The target was a PPOX class F420-dependent enzyme from a Gammaproteobacteria bacterium.

Target sequence: MLLPNEKYLSLRTFRKSGAGVDTPVWFASDYNKKLYIFSAGNAGKIKRLRNSSKSEVTRCDFKGGSLGKWLNCQAFLVEDPAEAERAHSLLISKYGWSMLLTDILSKITGRFPRRIYIRVEL

Starting minibinder sequence: DDDEEEELVAILYAIAKILSKKVSKKELQDIVVDIVFPFVSEDGDDGKHSEEKLEKLLDKMDKIIDRIFSD

Folding the sequences together gives this model.
């Protein structure tokens, strides 16, 4: 079971070949069976999710080492701006000023305009 | 991009120097992970590339932290 206050999640997404790719991420729960993650729009996980919403998640350490059982889920790219703002607010609530600093660094490095939020449905 | 990484390292260096006055070396290393992880994770393409990028940046920061604490 994923606890909402776990610090890291490993998100497994799949190549067209069926091979899984694990990416350690921050996540925030909406406490209604949805988790929100953010990513650069050109990241591989985004490309894989455009091809297939099939996903698996588990809690992990910051290097991605699995600390629990993998759970099957579906992950979708957030397209609604209002939902993206809610996802962003949830991440700020969970990670605090660390998320705000990440936003600043993403803006400085040109990543913020291309950020995509991901909705994980458990 | 090398320019983006250099800017990040400069910002992290400034943060590390300020915090070194208040926290232990180990605590600062942990704080730096918290700052670096979401930035690197945002770009992660696959686990190996994310891990390599994260390790390279954390190695640079470990050297900076070592230098600050050996003053």
């Amino acid at each position: 079971m994923l606890l909402p206050n776990e610090k890291y999640l490993s998100l497994r997404t799949f190549r067209k070949s069926g091979a899984g790719v694990d990416t350690p991420v921050w996540f925030a729960s909406d406490y209604n069976k949805k988790l929100y993650i953010f990513s650069a729009g050109n990241a591989g996980k985004i490309k894989r999710l455009r091809n297939s919403s099939k996903s698996e998640v588990t809690r992990c350490d910051f290097k991605g080492g699995s600390l629990g059982k993998w759970l099957n889920c579906q992950a979708f790219l957030v397209e609604d701006p209002a939902e993206a703002e809610r996802a962003h607010s949830l991440l700020i609530s969970k990670y605090g000023w660390s998320m705000l600093l990440t936003d600043i660094l993403s803006k400085i490095t040109g990543r913020f305009p291309r950020r995509i939020y991901i909705r994980v449905e458990l | 991009d090398d320019d983006e990484e250099e800017e990040l390292v400069a910002i992290l260096y400034a943060i590390a120097k300020i915090l070194s006055k208040k926290v232990s070396k180990k605590e600062l290393q942990d704080i730096v992970v918290d700052i670096v992880f979401p930035f690197v994770s945002e770009d992660g393409d696959d686990g190996k590339h994310s891990e390599e990028k994260l390790e390279k940046l954390l190695d640079k920061m470990d050297k900076i932290i070592d230098r600050i604490f050996s003053d």

Every structure and every effect on binding described here was predicted by computation, not measured.

Trial 1 made the replacement E51A in the binder's third helix, where the glutamate only grazed target K63. Computed binding went up, and this design became the parent. The alanine also grazed K63, while binder F39 gained a backbone hydrogen bond to target R111 and lost contact with target L105. These shifts did not clearly explain the gain.

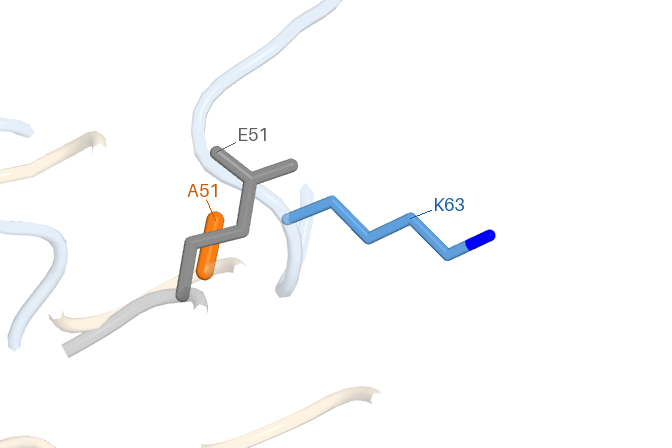
E51A beside target K63, with the old side chain in gray, the new one in orange and target residues in blue. Each close-up shows one of several predicted models, with close polar atoms joined by dashes; the text follows the consensus of the predictions, so the two can differ.

Trial 2 introduced F37V in the second helix, where the phenylalanine lay against target Y8, P24, V25, W26 and F62. Computed binding went down, and the parent was retained. The variant could not be placed reliably on the target. Valine was probably too small to cover this largely aromatic patch in that parent.

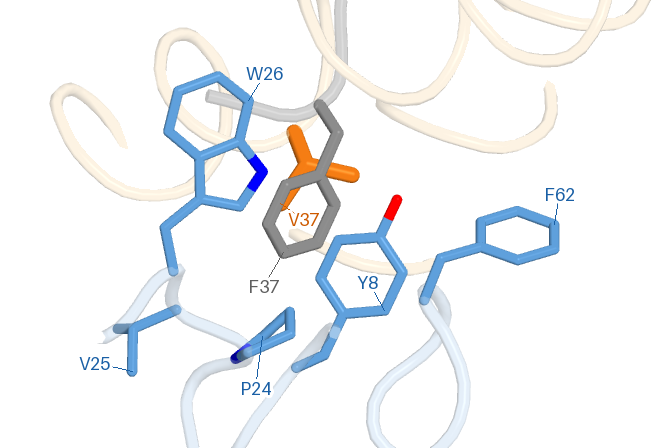
F37V with target Y8, P24, V25, W26 and F62.

In trial 3, E7Q removed a first-helix charge that lay just within reach of target T109. Computed binding held steady, so the replacement was dropped. The glutamine brushed target I108 and T109, suggesting a peripheral position where charge mattered little.

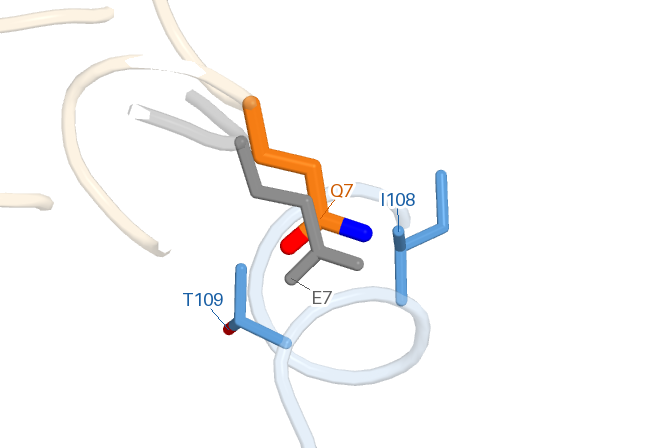
E7Q near target I108 and T109.

Trial 4 combined E4M, E42D, D45N and A51Y. Binder E4 had formed a salt bridge with target R111, and E42 had paired with target R111 and R115 while lying along target F38, S39 and A40. Binder D45 had hydrogen-bonded to target G44 and R48, and A51 had grazed target K63. The combination sent computed binding down and was discarded. M4 merely rested against R111, D42 paired with target K45 instead, N45 bonded through its backbone to target R15, and Y51 met target P24, K63 and G64. Losing the arginine salt bridges plausibly hurt, although no replacement was isolated.

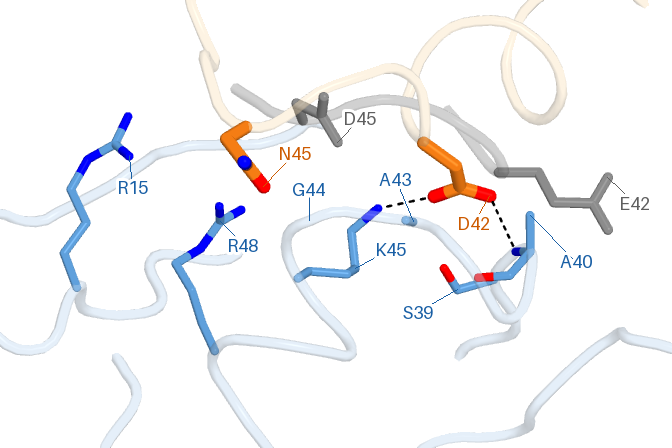
E42D and D45N with target R15, S39, A40, K45 and R48.

Trial 5 tested F39Y in the second helix, where the phenylalanine leaned on target R111 and hydrogen-bonded to it through the backbone. Computed binding was essentially unchanged, and the parent stayed. Tyrosine preserved both interactions, so its hydroxyl seemed to add nothing useful.

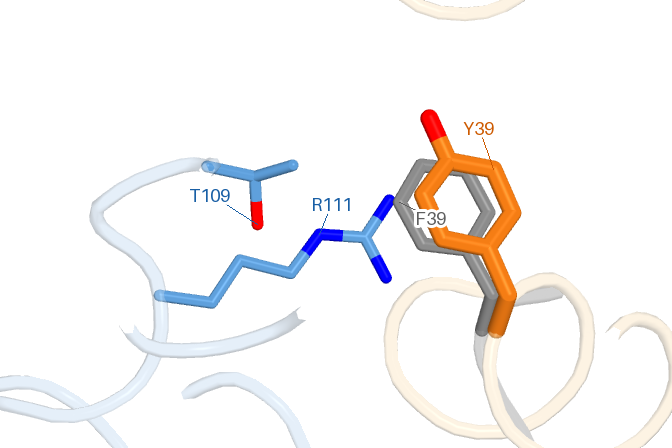
F39Y beside target T109 and R111.

Trial 6 made S50I at a third-helix serine with no lasting target contact. Computed binding went up sharply, giving a new parent. The isoleucine settled against target P24, and binder F39, D43 and A51 gained packing with target T109, A40 and K63, respectively, although binder D34 left target S98. A branched hydrocarbon probably covered the nonpolar proline ring as serine could not.

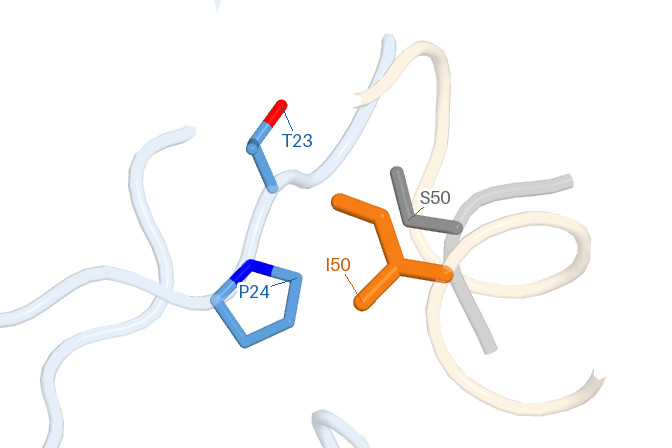
S50I with target T23 and P24.

In trial 7, S41G removed a second-helix side chain that hydrogen-bonded to the backbone of target P24. Computed binding went down steeply, and the serine was kept. Glycine preserved a backbone bond to target K45 but lost the bond to P24. Binder E42 also lost its links to target S106 and R111, and binder F39 its hydrogen bond to R111. The cost may have reflected this wider loosening more than the missing hydroxyl itself.

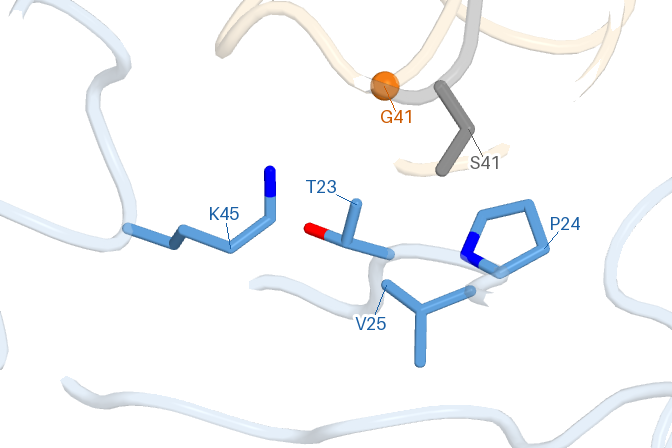
S41G with target T23, P24, V25 and K45.

Trial 8 shortened a third-helix leucine that touched target F62, through L58V. With no appreciable change in computed binding, the parent stood. Valine made no persistent target contact, suggesting that the leucine's contribution was minor.

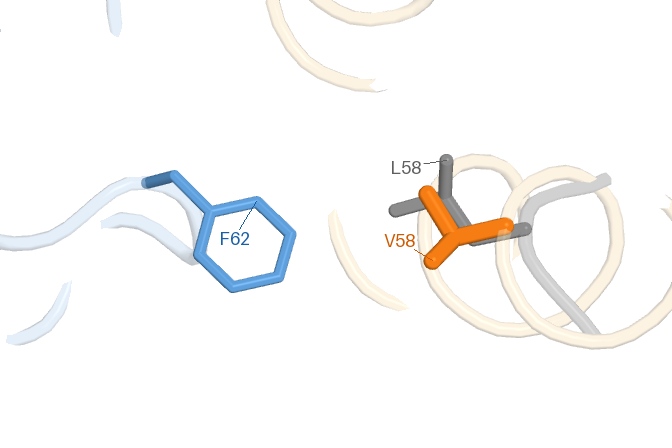
L58V near target F62.

Trial 9 applied F37V to the parent carrying I50, in which the phenylalanine still touched target Y8, P24, V25, W26 and F62. Computed binding went down by a wide margin, and the replacement was rejected. Valine reached Y8, P24 and F62 but not V25 or W26, and binder E42 lost hydrogen bonds to target A40 and S106. The smaller side chain probably left part of the patch unfilled.

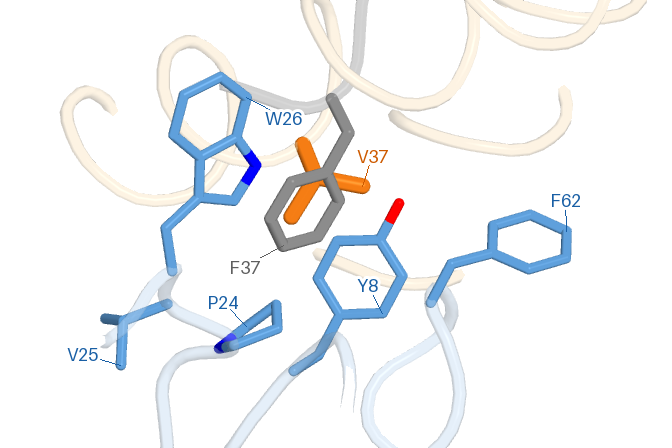
F37V against target Y8, P24, V25, W26 and F62.

Trial 10 combined L19W, F37V, P38Q and L54I. Binder L19, in the first helix, had no regular target contact, and F37 covered the aromatic patch. Binder P38 touched target W26 and T102, and L54 touched target F62. Computed binding went up, and all four replacements were carried forward. W19 lay against target W97 and L101, while I54 remained on F62. V37 again reached only Y8, P24 and F62, but Q38 packed against target W26 and F38 and hydrogen-bonded to their backbones. Valine may have left room for the glutamine, or the new tryptophan contacts may have offset its cost; the contributions were not separated.

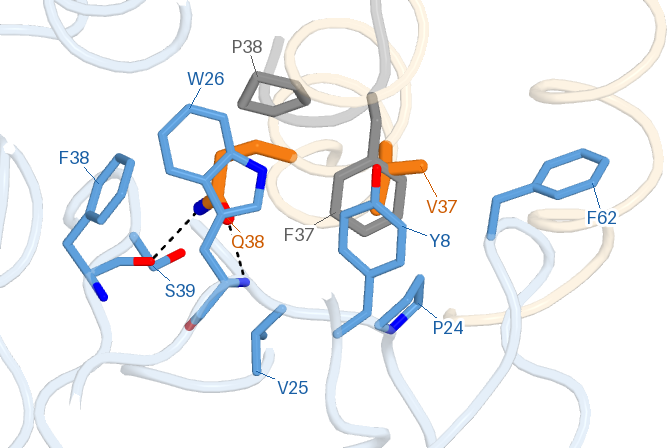
F37V and P38Q with target Y8, P24, W26, F38 and F62.

Trial 11 brought together I15V, I35L, F39L and D45L. Binder I15 had rested on target L101, and I35 had skimmed target W26 and the helical residues from S98 to L105. Binder F39 had contacted target L105, T109 and R111, while the backbone of binder D45 bonded to target R48. A large drop in computed binding left the parent in place. No dependable binding arrangement emerged, so the cause remained uncertain. Smaller side chains at binder positions 15 and 39 may have thinned the hydrophobic cover on the target helix.

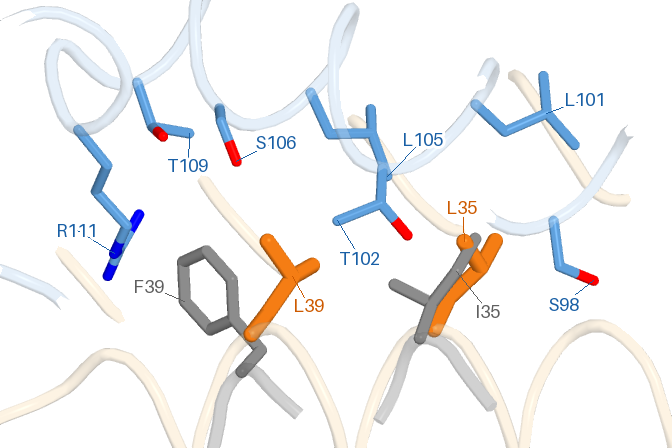
I35L and F39L with target S98, L101, T102, L105, T109 and R111.

Trial 12 made Q38N, S41W, G44M and D46R. Binder Q38 had hydrogen-bonded to the backbones of target W26 and F38, and S41 had bonded to target P24 and K45. In the binder's loop, G44 had grazed the target's own G44, and D46 had bonded through its backbone to target R15. Computed binding went down markedly, and none was adopted. N38 kept its packing but lost the hydrogen bonds, M44 brushed target T23, and R46 found no stable partner. W41 spread over the aromatic patch, while binder V37 lost target P24. Asparagine may have been too short and tryptophan too bulky, but neither was tested alone.

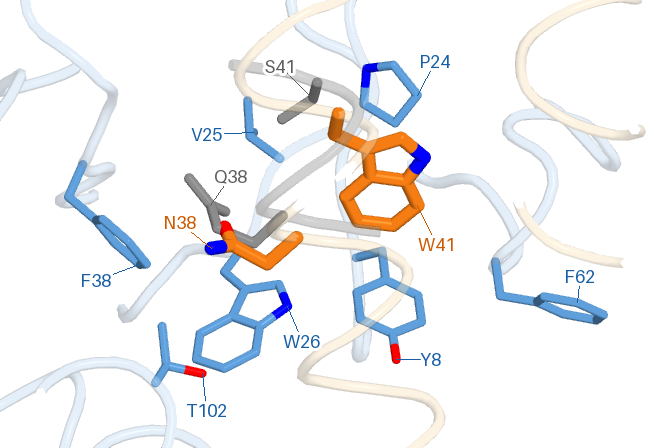
S41W and Q38N with target Y8, P24, V25, W26, F38 and F62.

Trial 13 returned to S41G, with the serine now packing against target P24 as well as bonding to P24 and target K45. Computed binding stayed level, and the parent was unchanged. Glycine kept only the backbone bond to K45. Unlike in trial 7, binder E42 lost no contacts, perhaps because the anchors added in trial 10 steadied the helix.

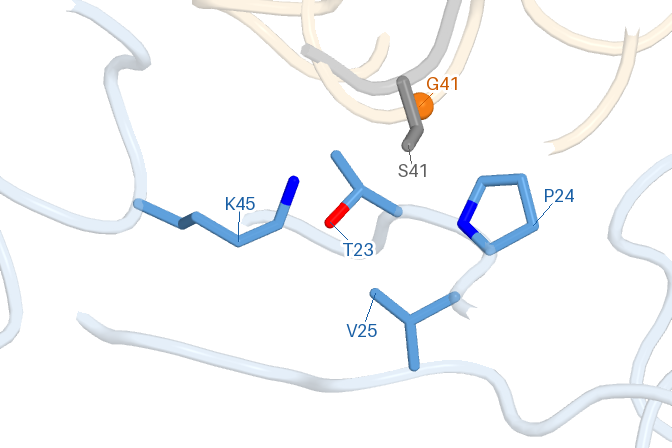
S41G beside target T23, P24, V25 and K45.

Trial 14 paired I11L with G44A. Binder I11, in the first helix, had touched target L105 and I108, and the loop glycine had only skimmed target G44. Computed binding went up, and the pair entered the parent. L11 kept the same partners, and A44 lightly touched target T23, G44 and R48. Binder I15 and I35 gained packing on L105 as binder L8 lost it, and binder Q38 gave up its bond to target W26. A better fit around L105 or a stiffer loop could have accounted for the gain.

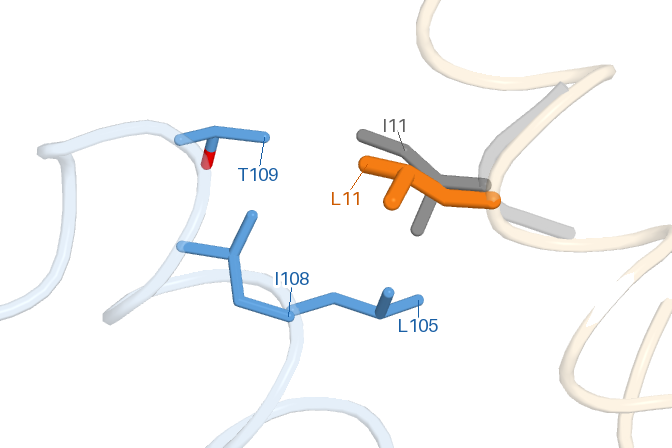
I11L with target L105, I108 and T109.

Trial 15 exchanged acid lengths with D34E and E42D. Binder D34 had formed a salt bridge with target K7 and hydrogen bonds with target Y8, W26 and S98. Binder E42 had lain on target S39 and A40 and paired with target R111. Computed binding went down, so both original residues stayed. E34 kept most interactions but lost the hydrogen bond to Y8, while D42 bonded to S39 and A40 and lost the salt bridge. As in trial 4, aspartate seemed too short to reach R111, though D34E may have shared the cost.

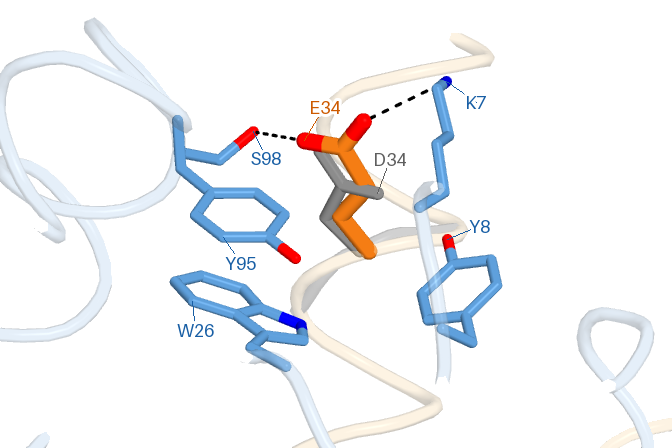
D34E with target K7, Y8, W26, Y95 and S98.

Trial 16 tested E55D at a third-helix glutamate that lay against target K63 and formed a salt bridge with it. Computed binding scarcely moved, and glutamate was retained. Aspartate kept both interactions, probably because the flexible lysine could meet either acid.

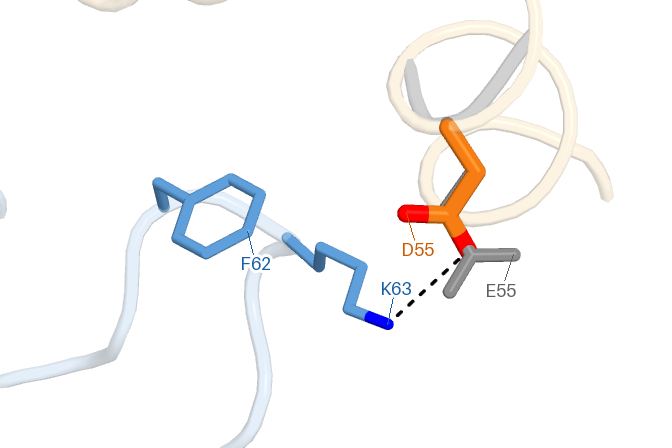
E55D near target F62 and K63.

Trial 17 applied S41G to a parent whose serine had an additional hydrogen bond to target K45, alongside its contacts with target P24. Computed binding again showed no real change, and the serine remained. Glycine kept only its backbone bond to K45, while binder Q38 and D45 gained bonds to the backbones of target W26 and G44. These may have compensated.

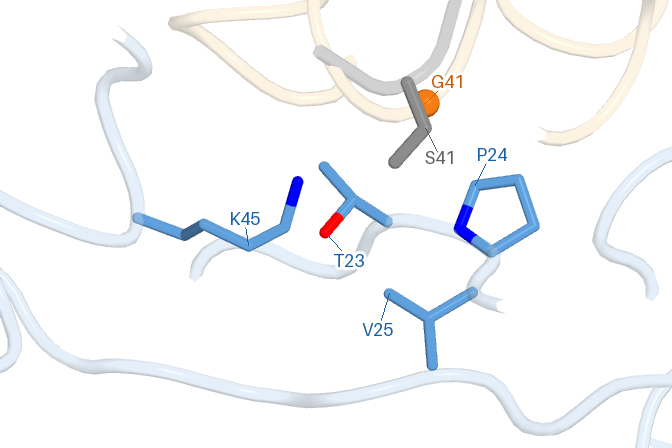
S41G near target T23, P24, V25 and K45.

The best design came from trial 14 and carried I11L, L19W, F37V, P38Q, G44A, S50I, E51A and L54I. Its computed binding was far above that of the starting design, and its interface was predicted with confidence.

Final sequence: DDDEEEELVALLYAIAKIWSKKVSKKELQDIVVDIVVQFVSEDADDGKHIAEKIEKLLDKMDKIIDRIFSD

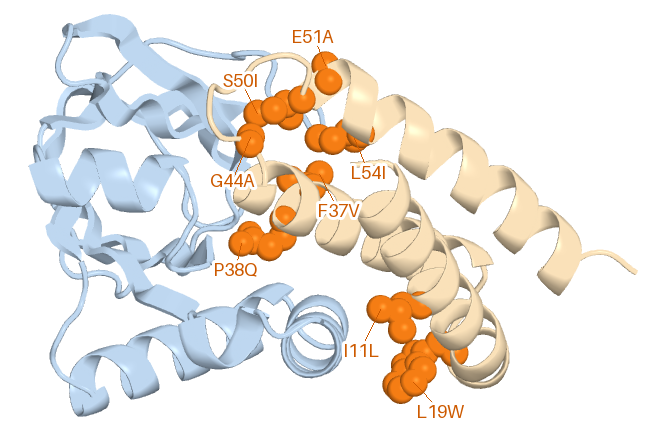
The final complex, with the target in pale blue, the binder in pale orange and side chains that differ from the start as orange spheres.

The predictions favored hydrophobic cover on two target surfaces. Binder L11, I15, W19, I31, I35 and F39 covered the helical face bearing target W97, L101, L105 and I108, and tyrosine also served at position 39. Binder V33, V37, I50 and I54 covered the patch around target Y8, P24 and F62, with isoleucine at position 50 giving the largest predicted gain from a single replacement. Position 37 favored phenylalanine over valine, which was accepted only alongside W19, Q38 and I54.

Around these surfaces, the predictions favored glutamine at binder position 38 to reach the backbone of target F38, and acids facing the target's basic residues: D34 for K7, E42 and D43 for R111, and either acid at position 55 for K63. Serine was the safer choice at position 41, although later parents tolerated glycine. The changes to avoid were F37V alone and, less certainly because they appeared only in combinations, shorter side chains at binder positions 15, 38, 39 and 42 and tryptophan at position 41.